Client: What is the target, and where does the binder sit?

Consultant: It is a phage ABA sandwich domain-containing protein. An antibody Fv is modelled against a patch of helices and loops rich in acidic residues.

Client: These are the sequences.

Target: MSLSDEIKAALEADSDLMDYLTGGIYNDVEEINRQNTPEAFDANGELEPCALIKLGTESKLRSGILNSVNTPITIYFYQRAGYNIIEPAMDLAYVDLNDKKIGSHVWNIEYDIAVHQQRDTALDCALGSLRFVAKRMREIEVAGS

Starting Fv: VH: DVQLQESGPSLVKPSQTLSLTCSVTGDSVTKGYWSWIRKFPGNRLEYMGYVNYQGSTFYNPSLKSRISITRDTSKNQYYLDLNSVTTEDTATYYCANLRKDYWGQGTLVTVSA VL: DIVLTQSPATLSVTPGNSVSLSCRASQSSLHLFHWYQQKSHESPRLLIKFISERNSGIPSRFSGSGSGTDFTLSINSVETEDFGMYFCQQKSKGLTTFGGGTKLEIK

Here is the predicted structure of the unmutated complex.
Amino acid sequence: MSLSDEIKAALEADSDLMDYLTGGIYNDVEEINRQNTPEAFDANGELEPCALIKLGTESKLRSGILNSVNTPITIYFYQRAGYNIIEPAMDLAYVDLNDKKIGSHVWNIEYDIAVHQQRDTALDCALGSLRFVAKRMREIEVAGS
Amino acid sequence: DVQLQESGPSLVKPSQTLSLTCSVTGDSVTKGYWSWIRKFPGNRLEYMGYVNYQGSTFYNPSLKSRISITRDTSKNQYYLDLNSVTTEDTATYYCANLRKDYWGQGTLVTVSA
Amino acid sequence: DIVLTQSPATLSVTPGNSVSLSCRASQSSLHLFHWYQQKSHESPRLLIKFISERNSGIPSRFSGSGSGTDFTLSINSVETEDFGMYFCQQKSKGLTTFGGGTKLEIK
Repeated sequence: MSLSDEIKAALEADSDLMDYLTGGIYNDVEEINRQNTPEAFDANGELEPCALIKLGTESKLRSGILNSVNTPITIYFYQRAGYNIIEPAMDLAYVDLNDKKIGSHVWNIEYDIAVHQQRDTALDCALGSLRFVAKRMREIEVAGS
Repeated sequence: DVQLQESGPSLVKPSQTLSLTCSVTGDSVTKGYWSWIRKFPGNRLEYMGYVNYQGSTFYNPSLKSRISITRDTSKNQYYLDLNSVTTEDTATYYCANLRKDYWGQGTLVTVSA
Repeated sequence: DIVLTQSPATLSVTPGNSVSLSCRASQSSLHLFHWYQQKSHESPRLLIKFISERNSGIPSRFSGSGSGTDFTLSINSVETEDFGMYFCQQKSKGLTTFGGGTKLEIK
């Protein structure tokens, strides 16, 4: 599983978080929209609270450990109007990921920053985000290993 | 359109197992959380439990020794089994996905000798 | 476990008037708090989610408020289609519970 798949699975295992994120959690799309993420919208076409995981620019870890990297993780949280749903969801996601070892190659996930009370102009909705950095070994798989 | 439909017997004898099926159309039981809720005479609602997209279950502690919720992804159905029923289990049973506000029509199950 | 106590049990109202339905939690609830409506011979439907957000398609005469242990559903200018049962719902530590319900009936 990719790092973003592992993060998605860890978050989806939190049933309290998923009760807030009725529109789901996504990781293999560029953006939330009715065409690519139709399940993020209800039967009336209105946005449900949901999240999108994006990986950022990966950098070499300075520890001197070969093949080790810092991988930024940003989780965007969307809500049609207001912040009363995504703010608690962001708190739960923080608890779910901060200082955690996720999957087989992630040594630690460290909280970096939150951006609160923003707007997404394309969706015309409320937006918040959490950023983490995963300290990990680059996943290298060779046939017959 | 998403539709949920309960099916099963309307009469069950005490000490038997109550077994219900929820048939889902328009969405997949492999996604989200799929619940059973019942309404007793007198309009009291009780949340019974769910099965989720991973096949994991949650059961109300008051029912945990008697309840089983399972699914069949090939039939797009999920099921309720409630063991050792008594007349106090007489209720209207609903299948539901609370997060999407999907509800079945409900089925009355009477437990009597 | 958190017990939700709804009051009054029955509320009689003349159409056109406004009402408030109360739900009190035995402990502070910081998670899911929703209001459901169930009319005679129908399945429940979600009215207000997350304390105050109307579900899609719900008329603006319905509103929700509250914090801590005290929550209120308000209906401005009750219409004949509004009569039926109203339930509050919460989730805490994985367990969903419902209030005992308030029956809204014609006066």

Consultant: Every structure and binding effect we discuss is computed, not measured. Numbering runs sequentially along each chain. Binder residues are marked VH or VL, and the rest are the target's. Each trial is compared with the parent sequence, the best design so far.

Client: Is L to F at VL position 30 neutral for binding?

Consultant: Yes, it is predicted to be neutral. Neither residue makes lasting contact with the target from this CDR-L1 position, so the ring appears to add nothing.

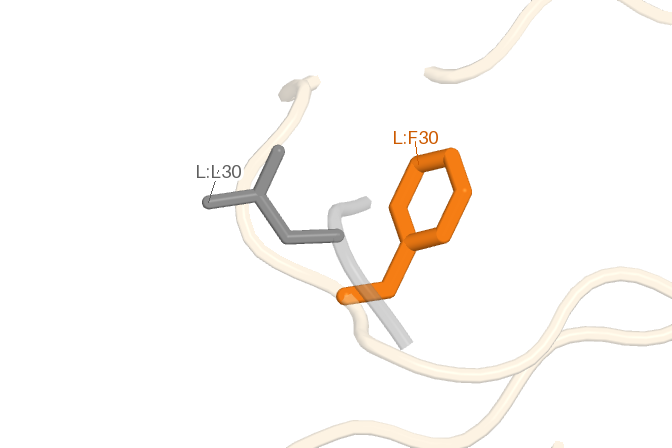
L to F at VL position 30, old side chain gray and new orange; target residues, blue elsewhere, are too distant to appear. Dashes in these pictures mark polar contacts in a single prediction; the description keeps to bonds found in a majority of the models.

Client: I need a binder at least as good as the parent sequence. Does F to Y at VL position 50 clear that bar?

Consultant: No, it is predicted to fall short. In CDR-L2, VL F50 rests against Y20 and I85. Tyrosine keeps that packing and adds a hydrogen bond to the D19 backbone. Perhaps burying its hydroxyl costs more than the bond repays.

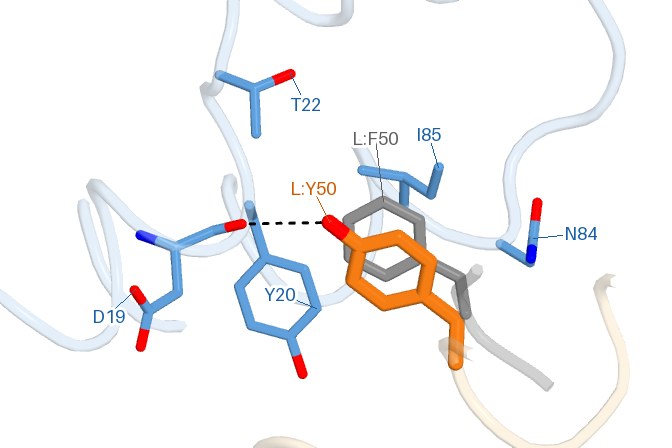
F to Y at VL position 50, with target D19, Y20 and I85.

Client: Does K to N at VL position 91 give tighter binding?

Consultant: No, predicted binding is far weaker. This CDR-L3 lysine forms salt bridges with D16 and D19 and a hydrogen bond with S15. Asparagine cannot be placed reliably, so its contacts are uncertain, but losing charge and reach beside these acids is a likely cause.

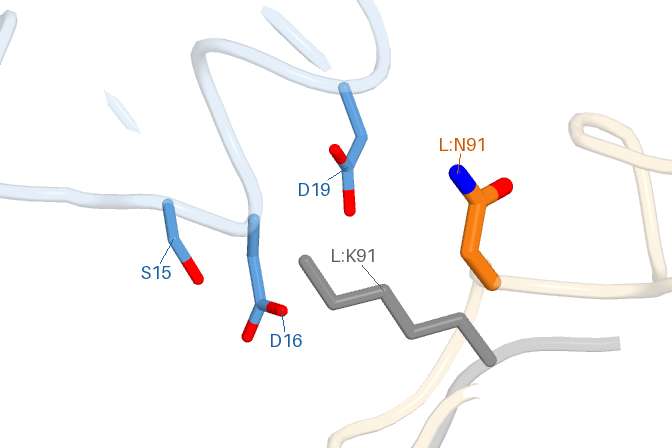
K to N at VL position 91, with target S15, D16 and D19.

Client: Would F to H at VL position 50 be worth keeping?

Consultant: No, computed binding declines. Histidine still lies against Y20 and I85, but its smaller, more polar ring probably suits them less well. VL K91 also loses its salt bridge to D16, while gaining packing against S15.

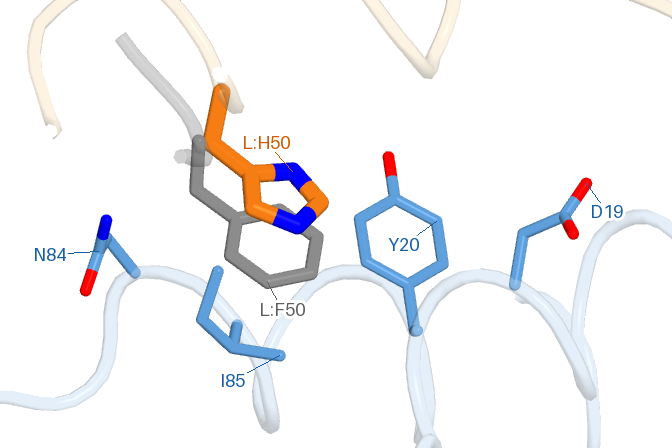
F to H at VL position 50, with target Y20 and I85.

Client: Is F to V at VL position 50 harmful or helpful to the complex?

Consultant: Harmful, by prediction. Valine keeps the I85 contact but loses Y20, suggesting that the ring's reach matters. The salt bridge from VL K91 to D16 goes too, and new packing by VL L32 and VL K91 apparently cannot compensate.

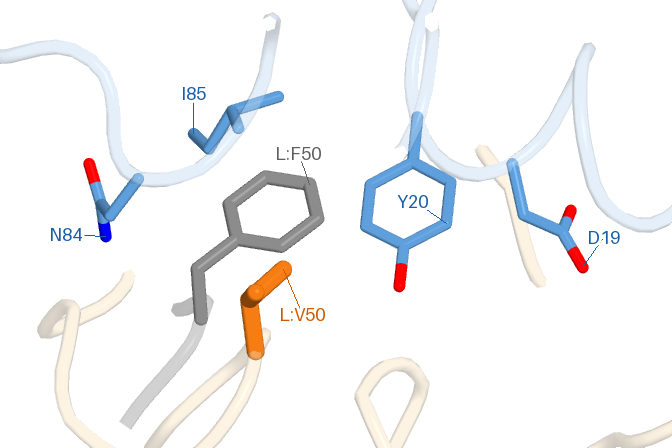
F to V at VL position 50, with target Y20 and I85.

Client: Is L to K at VL position 30 a neutral mutation?

Consultant: No, the predicted benefit is large, and this becomes the parent sequence. Where leucine had no stable contact, lysine hydrogen-bonds to Y20 through its own backbone. VH Y33 gains bonds to the A13 and S15 backbone, while VH Y53 and VH R99 lose bonds to the target backbone and VH R99 stops packing against D19. Positive charge may suit this acidic surface, but the lysine forms no salt bridge, and the contacts don't fully explain so large a gain.

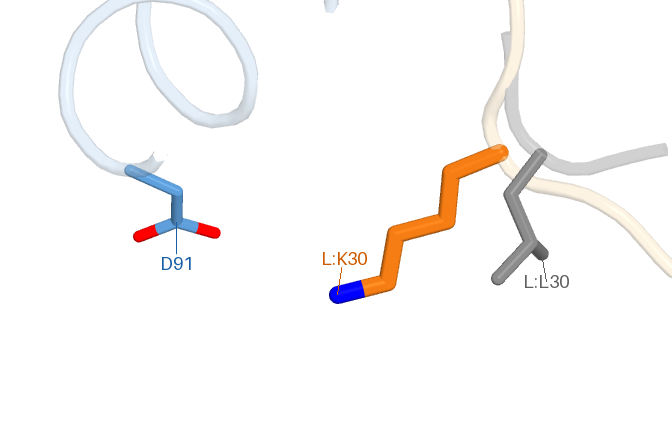
L to K at VL position 30, with target D91.

Client: Does Y to Q at VH position 33 at least match the new parent sequence?

Consultant: No, it falls short in the predictions. This CDR-H1 tyrosine hydrogen-bonds to the backbone of E12, A13 and S15 and leans against S15 and M18. Glutamine only bonds to S15. VH Y53 and VH R99 pick up polar contacts, but these seem a poor substitute for the ring and its hydroxyl.

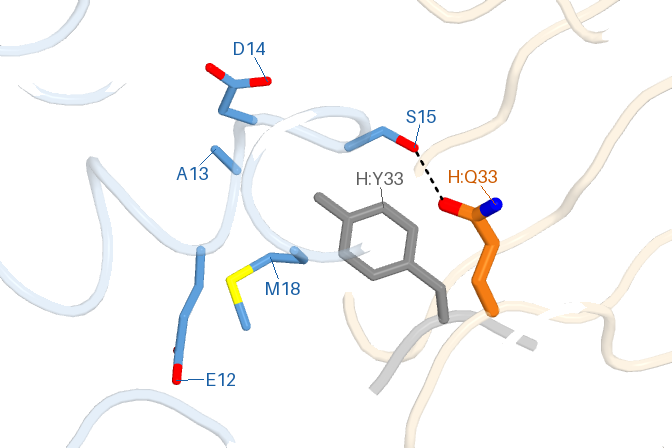
Y to Q at VH position 33, with target E12, A13, S15 and M18.

Client: Does the Fv bind more tightly with E to T at VL position 53?

Consultant: No, modelled binding is essentially unchanged. The CDR-L2 glutamate's salt bridge to R80 disappears, and threonine finds no regular partner. A new bridge between VL K49 and E48 may offset the loss, or the original may simply be worth little.

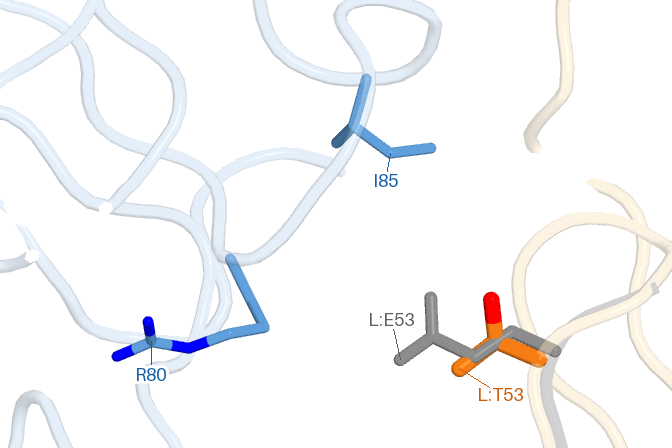
E to T at VL position 53, with target R80 and I85.

Client: Would E to V at that position be worth adopting?

Consultant: Not especially; predicted binding barely changes, so the glutamate stays. Valine also gives up R80, while VL H31 gains a hydrogen bond to the N84 backbone. Together, these trials suggest the R80 bridge is dispensable.

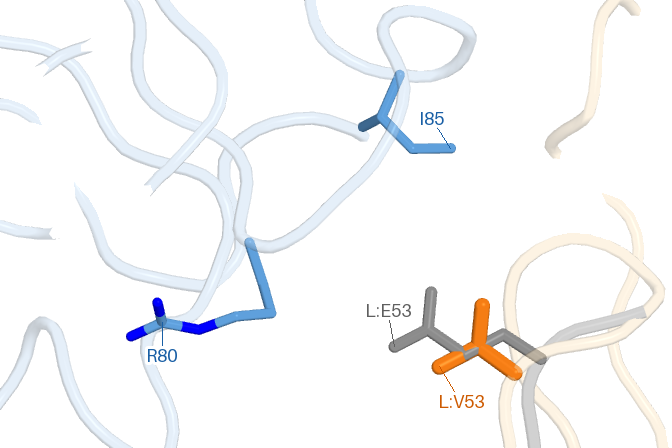
E to V at VL position 53, with target R80 and I85.

Client: Does Y to N at VH position 33 help or harm the complex?

Consultant: It is predicted to do great harm. Asparagine merely grazes S15, giving up tyrosine's packing and its bonds to the target backbone. VH Y50 trades packing for a hydrogen bond at S15, and VL K91 loses its bond to the S15 backbone. Asparagine is shorter than glutamine, which may explain the larger drop.

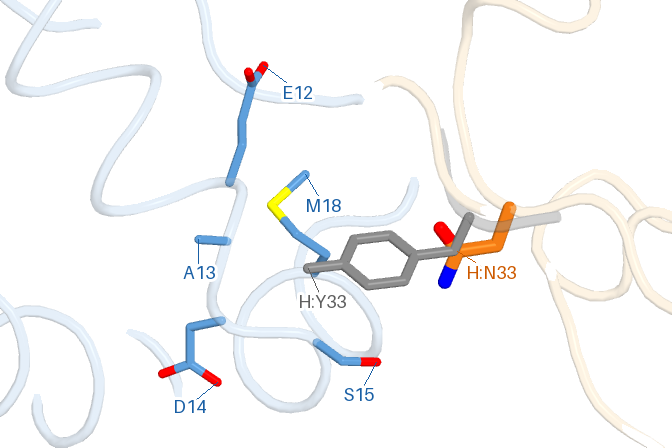
Y to N at VH position 33, with target E12, A13, S15 and M18.

Client: Is K to R at VL position 91 neutral as far as binding goes?

Consultant: Yes, it is computed to be neutral, and lysine stays. Arginine loses the hydrogen bonds to S15 but keeps the packing and salt bridge with D19. Given asparagine's result here, a long, positive side chain seems to be what counts.

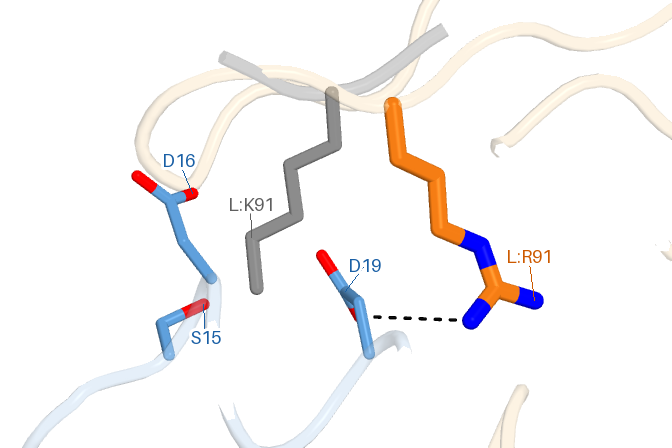
K to R at VL position 91, with target S15, D16 and D19.

Client: With VL K30 now in place, is F to Y at VL position 50 at least as good as the parent sequence?

Consultant: No, it is again expected to fall short. Tyrosine retains Y20 and I85 and adds the same bond to the D19 backbone. Meanwhile, VH Y33 loses its bonds to the A13 and S15 backbone, and VH K100 its bond to the T22 backbone. The extra hydroxyl may shift how the Fv sits.

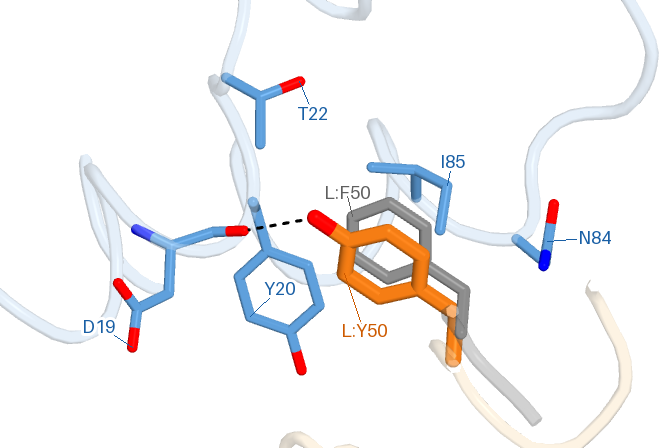
F to Y at VL position 50 in the VL K30 background, with target D19, Y20 and I85.

Client: Does R to Q at VH position 99 tighten binding?

Consultant: Yes, predicted binding is tighter, and this becomes the parent sequence. The CDR-H3 arginine lay against M18 and T22 and bonded to the T22 backbone. Glutamine keeps M18 and exchanges T22 for packing and a hydrogen bond with D19. Since VL K91 already pairs with that acid, a shorter, neutral donor may fit better than another positive charge.

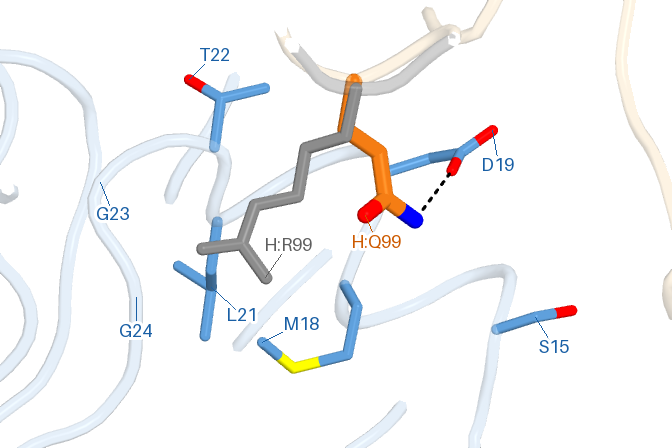
R to Q at VH position 99, with target M18, D19 and T22.

Client: If S to E at VL position 92 were adopted, would it be worth keeping?

Consultant: Not especially; computed binding hardly moves, so serine stays. Either residue only brushes D16 from CDR-L3. VL K91 gains a salt bridge to D16, with no evident benefit.

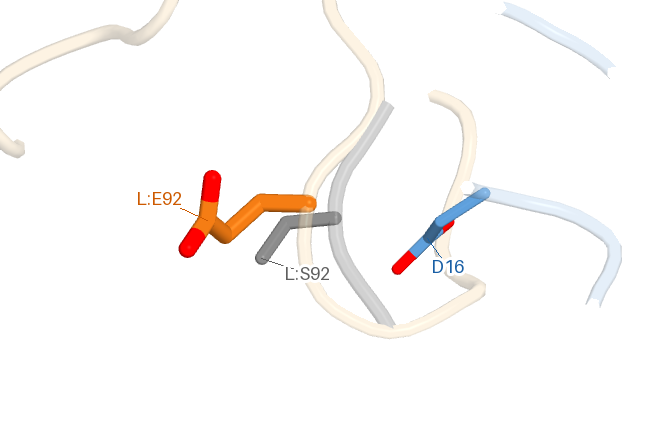
S to E at VL position 92, with target D16.

Client: Is G to R at VL position 94 harmful or helpful?

Consultant: Harmful, according to the prediction. Both residues hydrogen-bond to D16 through the CDR-L3 backbone, and arginine adds no salt bridge. Elsewhere, VH K100 loses its bond to the E39 backbone. The loop may need glycine's flexibility, though the local contacts don't settle the cause.

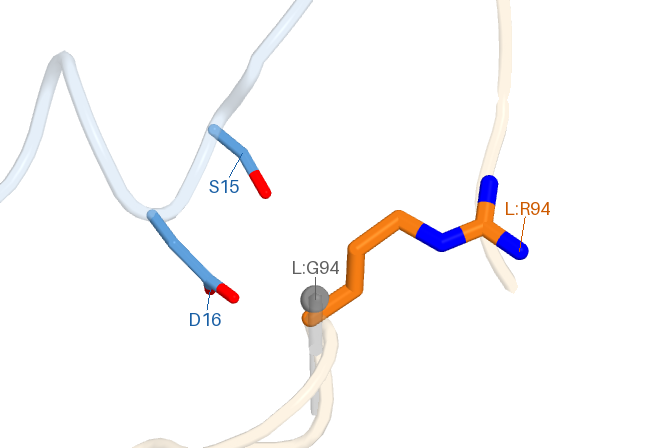
G to R at VL position 94, with target S15 and D16.

Client: Which design comes out best overall?

Consultant: The one combining L to K at VL position 30 with R to Q at VH position 99. It is predicted to bind far better than the starting Fv, and its interface is modelled with confidence.

Final Fv: VH: DVQLQESGPSLVKPSQTLSLTCSVTGDSVTKGYWSWIRKFPGNRLEYMGYVNYQGSTFYNPSLKSRISITRDTSKNQYYLDLNSVTTEDTATYYCANLQKDYWGQGTLVTVSA VL: DIVLTQSPATLSVTPGNSVSLSCRASQSSKHLFHWYQQKSHESPRLLIKFISERNSGIPSRFSGSGSGTDFTLSINSVETEDFGMYFCQQKSKGLTTFGGGTKLEIK

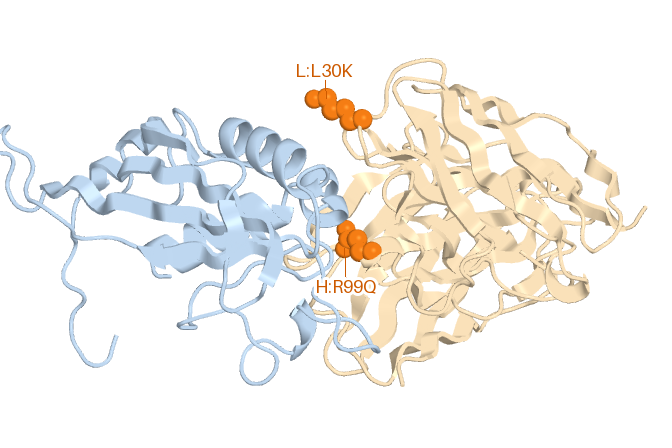
The final complex, target pale blue and binder pale orange, with VL K30 and VH Q99 as orange spheres.

Client: So what does this target want from a binder?

Consultant: The predictions favor a close grip on the target from E12 to Y20. That means tyrosine at VH 33 for packing and bonds to the backbone, phenylalanine at VL 50 against Y20 and I85, and lysine or arginine at VL 91 to pair with D19. They also favor glutamine at VH 99 beside M18 and D19, and lysine at VL 30, for less certain reasons.

VL 53 and VL 92 tolerate the mutations tried. The predictions argue against smaller amides at VH 33, a short neutral residue at VL 91, a smaller or more polar one at VL 50, and arginine in place of VL G94. Even on this acidic site, an extra positive charge or hydrogen bond is no guarantee of better predicted binding.